# Reading an antibody interface on 5,10-methylenetetrahydrofolate reductase

This site on 5,10-methylenetetrahydrofolate reductase poses a mixed chemical problem. Acidic and basic side chains lie close to exposed methionines and leucines, across helices, strands and loops, so an antibody Fv must meet charge and grease within one footprint. Structures and outcomes here are computed rather than measured, with each effect judged by comparing how a structure prediction model rates the interfaces.

The target, possibly a single domain of the enzyme: MILTKLVPYNDIKKQLDKKNKIGIVSCNSCAKICGTGGEKEMVKLSERLKKEKYSVVDTDLIGAPCMINQLKKDELKGDTTIVLACVSGIYNLKKIFPKKKIIPGLKTIGLAAIDKNNKPRLIKRLED

The starting Fv: VH: QVKLVQSGAEVKKPGASVKVSCKASGYTFTLYYIAWVRQAPGQGLEWIGEIDPKYGETNYAQKFQGRATMTADTSTSTVYMELSSLRSEDTAVYYCARSEGKGPSLGVWGQGTTVTVSS VL: DIQMTQSPSSLSASVGDRVTITCQASQDIGFFLNWYQQKPGKAPKLLIYYTAYRQSGVPSRFSGSGSGTDYTFTISSLQPEDIATYYCQQSYSYTPTFGGGTKVEIK

A model of the two together, with the target as the first chain:
């Protein structure tokens, strides 16, 4: 699995314009396990953006966007999509939706394994 | 508490239709697919199809294409599965199940609805 | 459709034994393999998804591994409450298919 951390909110906001129609899509696998995505984190980000007068027009969960055969999604709503997924999930969404403005919401840290307590533990850090 | 509650048992004759309901609670209904899976007596599990409750989009296994119809009512958080032209081999327990987001792994299951087709 | 061949169809083991169940797919399914537990008279329960990830609340004695066409489910130390039928399911295609099931009993 892939270990991720949240991109700081202000770094996401710098990539937005108030006239953007924002969609938020989250991975419901690795990101949920890491606590950086899933329904809770996606809704939290949506509500924070709406409080600051951004136009959030959609939210959606994808089971495993890092797996190209799991991507049954025909459309990303809005002109801009914030993606709460690892680099593999972001890559696949960019490949399927090459004209969509995609903003990464997570930083990929490295490879992880699940320990006996069902928690991710870093095995190998990426060189970035 | 994420929960799926299905309608009660049905007894039908060959050639009839059956409509089974699945009421969802405890989560945001539109974020997750609902799938239907059946199990004939003493047999394994058979995937029938799925619906995206947000858009009403459906995907059926080829075996059920043309006989199965799934609909969603977002105002009641309820999914329906209708199976037409029933035969004795359609006798099974029918389960609804919630996927993990918009994907095929089935993390929450209803209690099942027994459908018996007999002459 | 992707065919899932699950073995054995049944097994009997003692409490504390290690139990191993296998699934073979008719094509490479890229780790998109889930495991379900079904106790008599009950709905199935997801235990493991994406080959090796345990669903929340699933005990650590349950594990999965595999790649390509060959996948394995293991109970490291069988407990009395583990009497059930276990199913694999490929989730690689948009038409998921299940294995035939493995009935696990205590002898």

Numbering is sequential along each chain. Antibody residues are labelled VH or VL, and all others are the target's. Each step starts from the best design so far.

## Step 1: VL Phe32 to Ile

VL Phe32, in CDR-L1, rests against the target's Met67. Isoleucine is predicted to be tolerated, with no real gain, and is not kept. It still meets Met67 and also reaches Gln70, suggesting that this contact needs a nonpolar surface but not necessarily a ring.

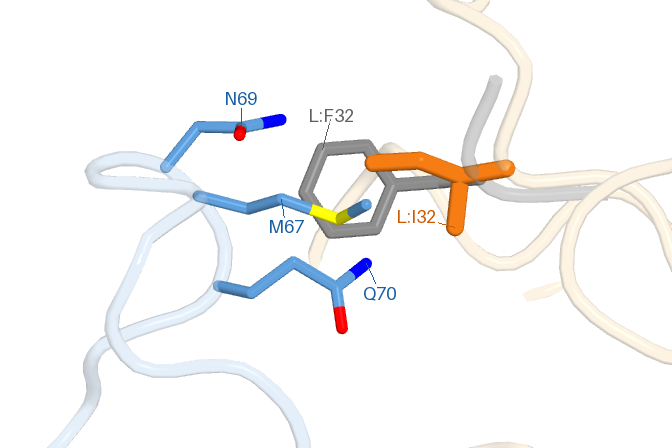
VL Phe32 to Ile near Met67, Asn69 and Gln70, with the old side chain gray, the new one orange and target residues blue. Here and below, any dashes link polar atoms that lie close in one sampled model; the discussion ignores those that don't recur across predictions.

## Step 2: VL Ser91 to Asp

In CDR-L3, VL Ser91 hydrogen bonds to Gln70 through its backbone. Aspartate is expected to hurt and is dropped. The model cannot place the variant reliably; perhaps a carboxylate is costly to bury so near the target.

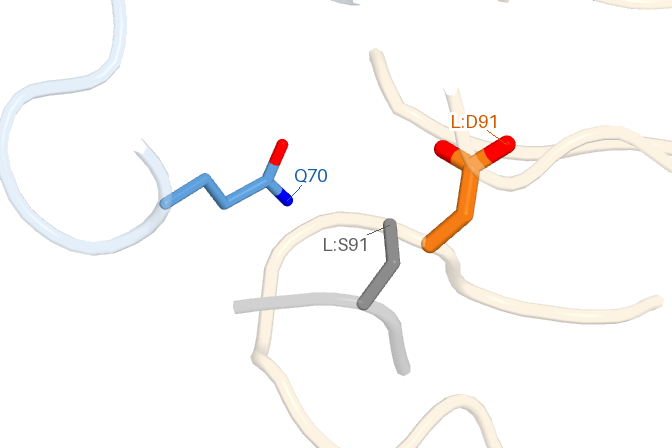
VL Ser91 to Asp beside the target's Gln70.

## Step 3: VH Tyr32 to Trp and VL Tyr53 to Asn

VH Tyr32, in CDR-H1, hydrogen bonds to Glu39 and leans on Leu61. VL Tyr53, in CDR-L2, bonds to the Met1 backbone and lies against Met1, Ile33 and Ile114. Together the substitutions are predicted to be severely damaging, and both are discarded. No trustworthy complex emerges. Tryptophan lacks the hydroxyl and asparagine the broad ring, but the blame cannot be divided.

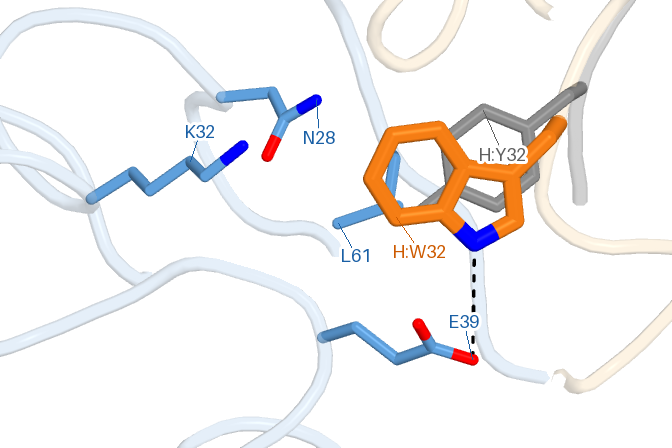
VH Tyr32 to Trp with the target's Asn28, Lys32, Glu39 and Leu61.

## Step 4: VH Lys102 to Tyr

VH Lys102, in CDR-H3, forms a salt bridge with Asp60, packs against Asp60 and Leu61, and pairs backbone to backbone with Leu61. Tyrosine is predicted to weaken binding, so lysine stays. The variant's placement is uncertain, but losing the charge that answers Asp60 is a likely cause.

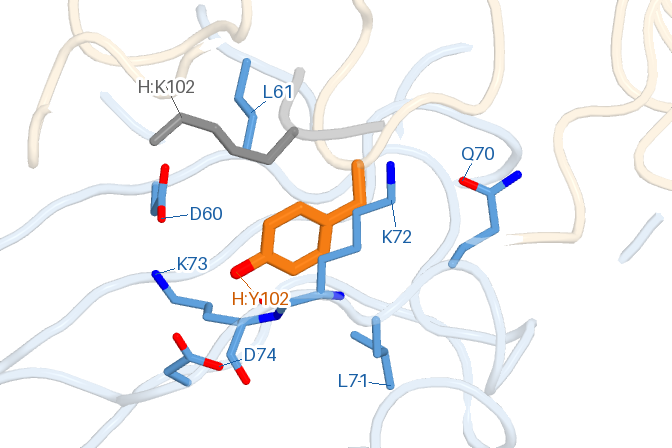
VH Lys102 to Tyr, laid onto the earlier design's pose, near the target's Asp60, Leu61 and Gln70 through Asp74.

## Step 5: VL Arg54 to Gly

The backbone of VL Arg54, in CDR-L2, hydrogen bonds to Asn118. Glycine is expected to help, and this becomes the best design so far. It only grazes Asn118, so the contacts do not explain the gain.

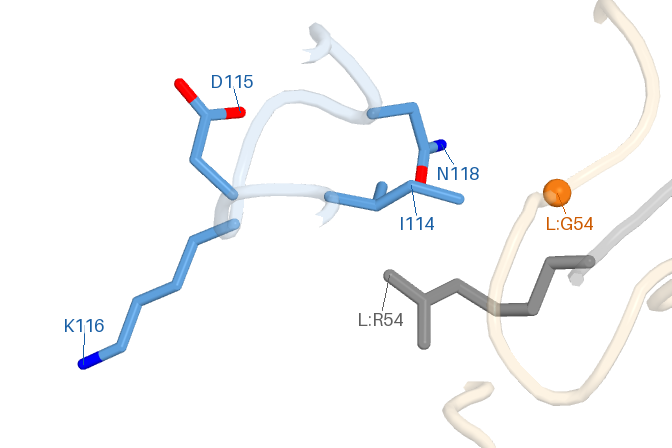
VL Arg54 to Gly beside the target's Ile114, Asp115, Lys116 and Asn118.

## Step 6: VH Leu31 to Phe and VH Lys54 to His

VH Leu31, in CDR-H1, nestles among Glu39, Met42, Asp60 and Leu61. VH Lys54, in CDR-H2, forms a salt bridge with Asp58 and bonds to the Thr59 backbone. The pair is predicted to weaken binding sharply and is rejected. The model finds no convincing arrangement. Phenylalanine may crowd its niche, the shorter, mostly neutral histidine may fail Asp58, or both.

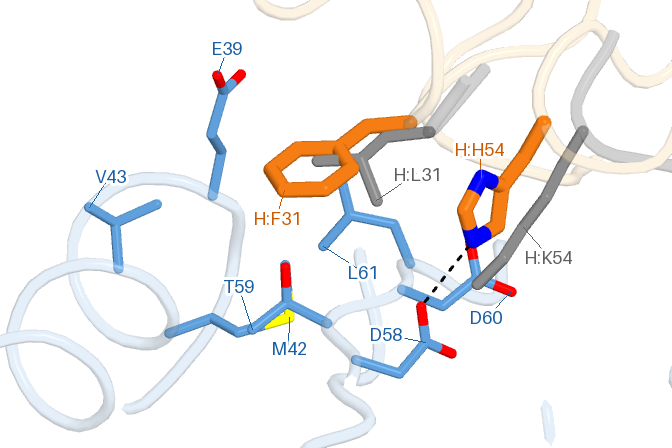
VH Leu31 to Phe and VH Lys54 to His with the target's Glu39, Met42, Val43 and Asp58 through Leu61.

## Step 7: VH Lys102 to Gly

VH Lys102 now bridges to Asp60, lies against Leu61 and makes backbone bonds with Leu61 and Gly63. Glycine is expected to hurt badly and is set aside. Again the docking is unreliable. Like tyrosine, glycine gives up the charge, but it also removes the packing and may loosen the loop, which could explain the larger loss.

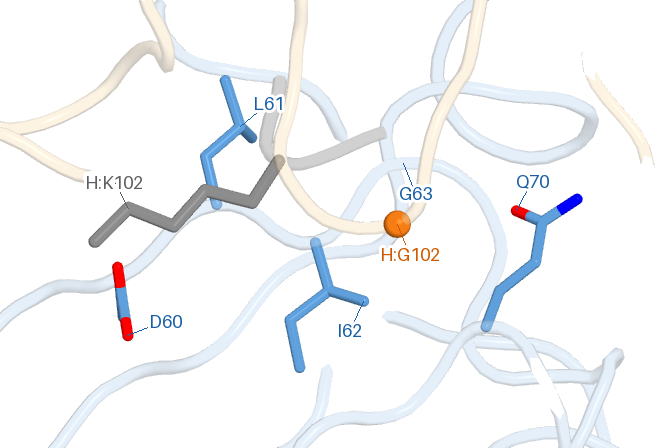
VH Lys102 to Gly, laid onto the earlier design's pose, near the target's Asp60 through Gly63 and Gln70.

## Step 8: VH Glu50 to Tyr and VL Gly54 to Asp

VH Glu50, in CDR-H2, pairs with Lys72, while VL Gly54 just brushes Asn118. The combination is predicted to be about neutral and is not adopted. Neither new residue holds a lasting contact. Elsewhere, VH Thr28 gains a backbone bond to Glu39, and VL Tyr50 replaces VL Tyr92 against Met67. The Lys72 salt bridge looks dispensable, though compensation is possible.

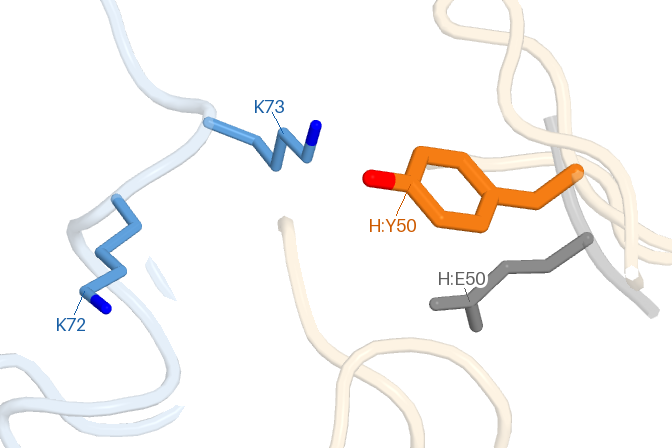
VH Glu50 to Tyr near the target's Lys72 and Lys73.

## Step 9: VH Glu57 to Lys

VH Glu57, in CDR-H2, sits close to Asp74, acid facing acid. Lysine is predicted to strengthen binding and joins VL Gly54 in the best design so far. It forms a salt bridge with Asp74, so the gain probably comes from turning repulsion into attraction.

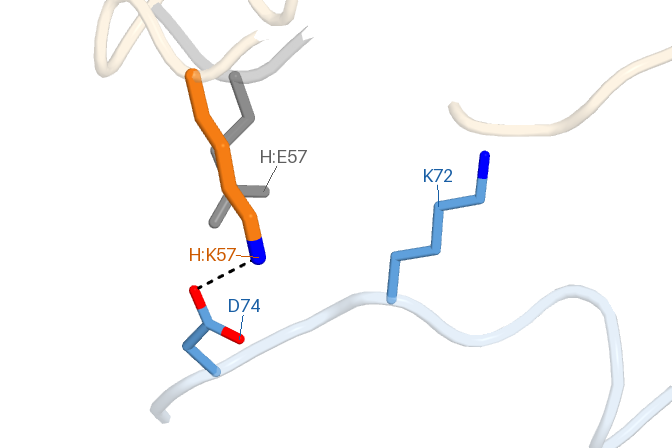
VH Glu57 to Lys near the target's Lys72 and Asp74.

## Step 10: VL Gly54 to Arg and VL Thr95 to Pro

Neither VL Gly54 nor VL Thr95, in CDR-L3, has a persistent target contact at this point. Changing both is predicted to be advantageous, and both are carried forward. The restored arginine bonds to the Lys116 backbone, packs against Asn118 and regains its backbone bond there. Proline stays clear of the target.

The wider interface shifts too. VL Tyr49 bonds to Asn28 and Ser29, and VL Tyr50 meets Met1, while VH Glu50 loses Lys72, VH Tyr55 loses Lys77 and VL Tyr92 loses Asn69. Proline is common at this position and may steady CDR-L3. Removing the arginine was favorable earlier, however, so its value may depend on context, and neither substitution can claim the credit alone.

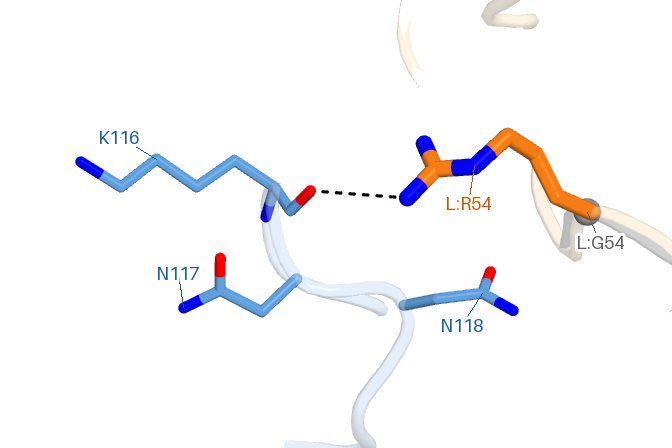
VL Gly54 to Arg near the target's Lys116, Asn117 and Asn118, with the old binder laid onto the new pose.

## Step 11: VL Tyr53 to Arg

VL Tyr53 now lies against Ile33 and Asn118. The switch to arginine is predicted to be damaging and is abandoned. Arginine finds no stable partner, VL Tyr49 loses its hydrogen bonds and VL Arg54 its packing, despite new contacts with Lys77 and Gln70 elsewhere. A ring probably suits this partly nonpolar patch, consistent with the loss when asparagine was tried in a pair.

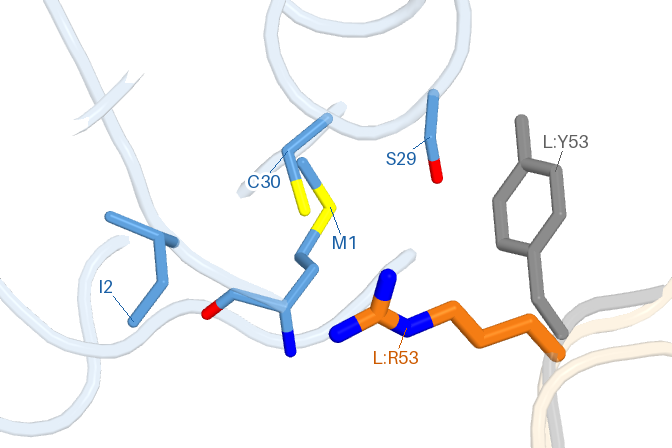
VL Tyr53 to Arg near the target's Met1, Ile2, Ser29 and Cys30, with the old binder laid onto the new pose.

## Step 12: VL Tyr49 to Asp

VL Tyr49, a framework residue, hydrogen bonds to Ser29 and the Asn28 backbone. With aspartate, predicted binding is essentially unchanged, and tyrosine remains. The shorter side chain keeps no regular contact, so those bonds apparently contribute little.

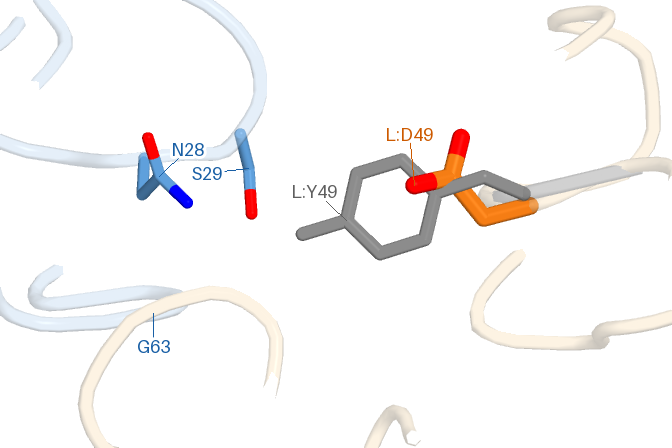
VL Tyr49 to Asp near the target's Asn28, Ser29 and Gly63.

## Step 13: VL Tyr92 to His

VL Tyr92, in CDR-L3, touches Met67. Histidine is expected to be tolerated without improving matters, so it is not retained. It preserves that packing and adds a backbone bond to Asn69, while VH Tyr33 gains a bond to Lys72. A smaller ring seems sufficient here.

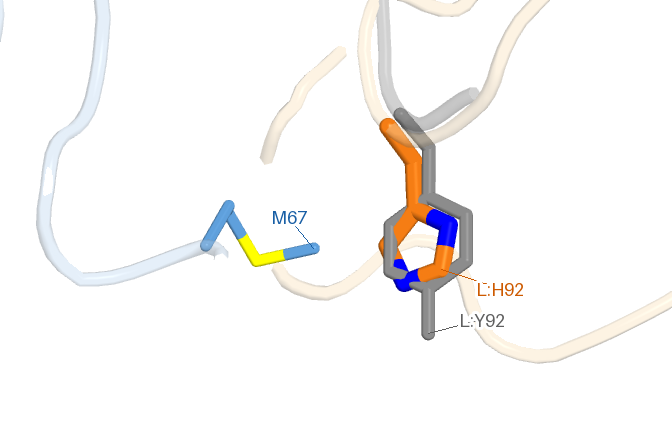
VL Tyr92 to His beside the target's Met67.

## Step 14: VH Gly101 to Ser

VH Gly101, in CDR-H3, skims Asn28, Leu61 and Gly63. Serine is predicted to be highly damaging, and glycine stays. Serine makes a backbone bond with Gly63, and CDR-L3 gains contacts with Gln70 and Lys72. However, VH Lys102 loses its Leu61 backbone bond and Asp60 packing, and VL Tyr49 lets go of Asn28. Even a small side chain seems to push the loop out of register.

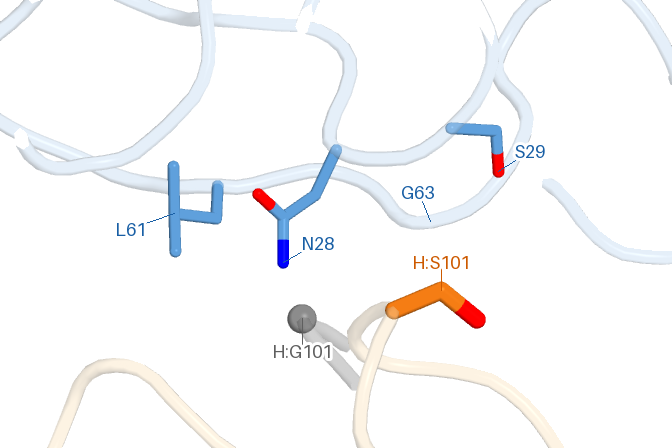
VH Gly101 to Ser among the target's Asn28, Ser29, Leu61 and Gly63.

## Step 15: VH Gly103 to Phe

Further along CDR-H3, VH Gly103 makes only glancing contact with Gln70. Phenylalanine is expected to hurt and is not kept. The ring settles against Gly63 and Ala64, VH Gly101 bonds to Gly63, and CDR-L3 again picks up Gln70 and Lys72. But VH Lys102 loses its hold on Leu61, and VH Glu100 its backbone bond to Asn28. The added contacts probably cannot repay the disturbance to the loop.

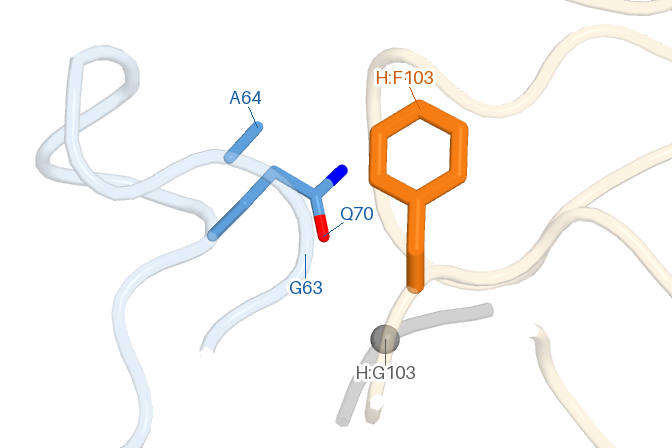
VH Gly103 to Phe near the target's Gly63, Ala64 and Gln70.

## Step 16: VH Glu100 to Lys and VL Phe32 to Ser

VH Glu100, in CDR-H3, forms a salt bridge with the target's Lys32 and a backbone bond to Asn28. VL Phe32 covers Ala64 and Met67. The model predicts weaker binding for the pair, and neither is adopted. Lysine keeps the backbone bond but loses the salt bridge, and serine scarcely reaches Met67 and Gln70. Other contacts shuffle, with VH Glu50 regaining Lys72 and VL Tyr49 losing its bonds. Either the reversed charge or the lost nonpolar surface could be responsible.

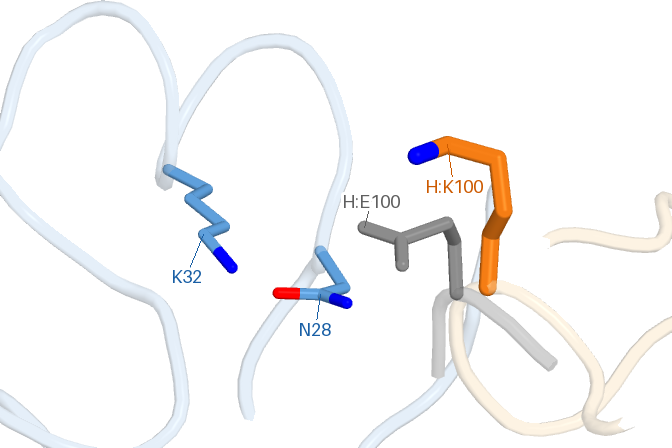
VH Glu100 to Lys near the target's Asn28 and Lys32.

## What the target wants

The best design overall comes from step 10: VH: QVKLVQSGAEVKKPGASVKVSCKASGYTFTLYYIAWVRQAPGQGLEWIGEIDPKYGKTNYAQKFQGRATMTADTSTSTVYMELSSLRSEDTAVYYCARSEGKGPSLGVWGQGTTVTVSS VL: DIQMTQSPSSLSASVGDRVTITCQASQDIGFFLNWYQQKPGKAPKLLIYYTAYRQSGVPSRFSGSGSGTDYTFTISSLQPEDIATYYCQQSYSYPPTFGGGTKVEIK

It differs from the start only by VH Glu57 to Lys and VL Thr95 to Pro. It is predicted to bind much better, with a confidently modelled interface.

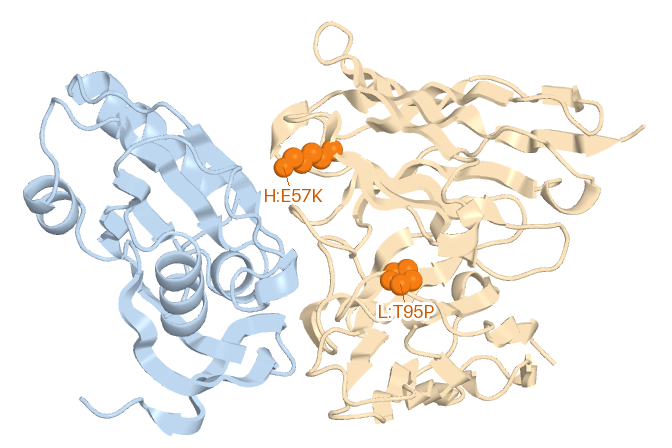
The final complex, with the target pale blue, the binder pale orange and the side chains that differ from the start as orange spheres.

The predictions favor positive charges facing the target's acids: VH Lys102 at Asp60, VH Lys57 at Asp74 and, on less direct evidence, VH Lys54 at Asp58. CDR-H3 appears to anchor the interface through backbone pairing with Leu61 and Gly63, and does best with VH Gly101 and VH Gly103 flanking its lysine.

Around that core, the models favor the VL Tyr53 ring against Ile33 and a nonpolar side chain at VL position 32 against Met67. VH Leu31, VH Tyr32 and VH Glu100 also seem worth keeping, though each was changed only in a pair. VL positions 49 and 92 are more forgiving, and VL position 54 has no consistent preference.

The predictions argue against an acid facing Asp74 or at VL position 91, against arginine at VL position 53, and above all against removing the CDR-H3 lysine or adding bulk beside it.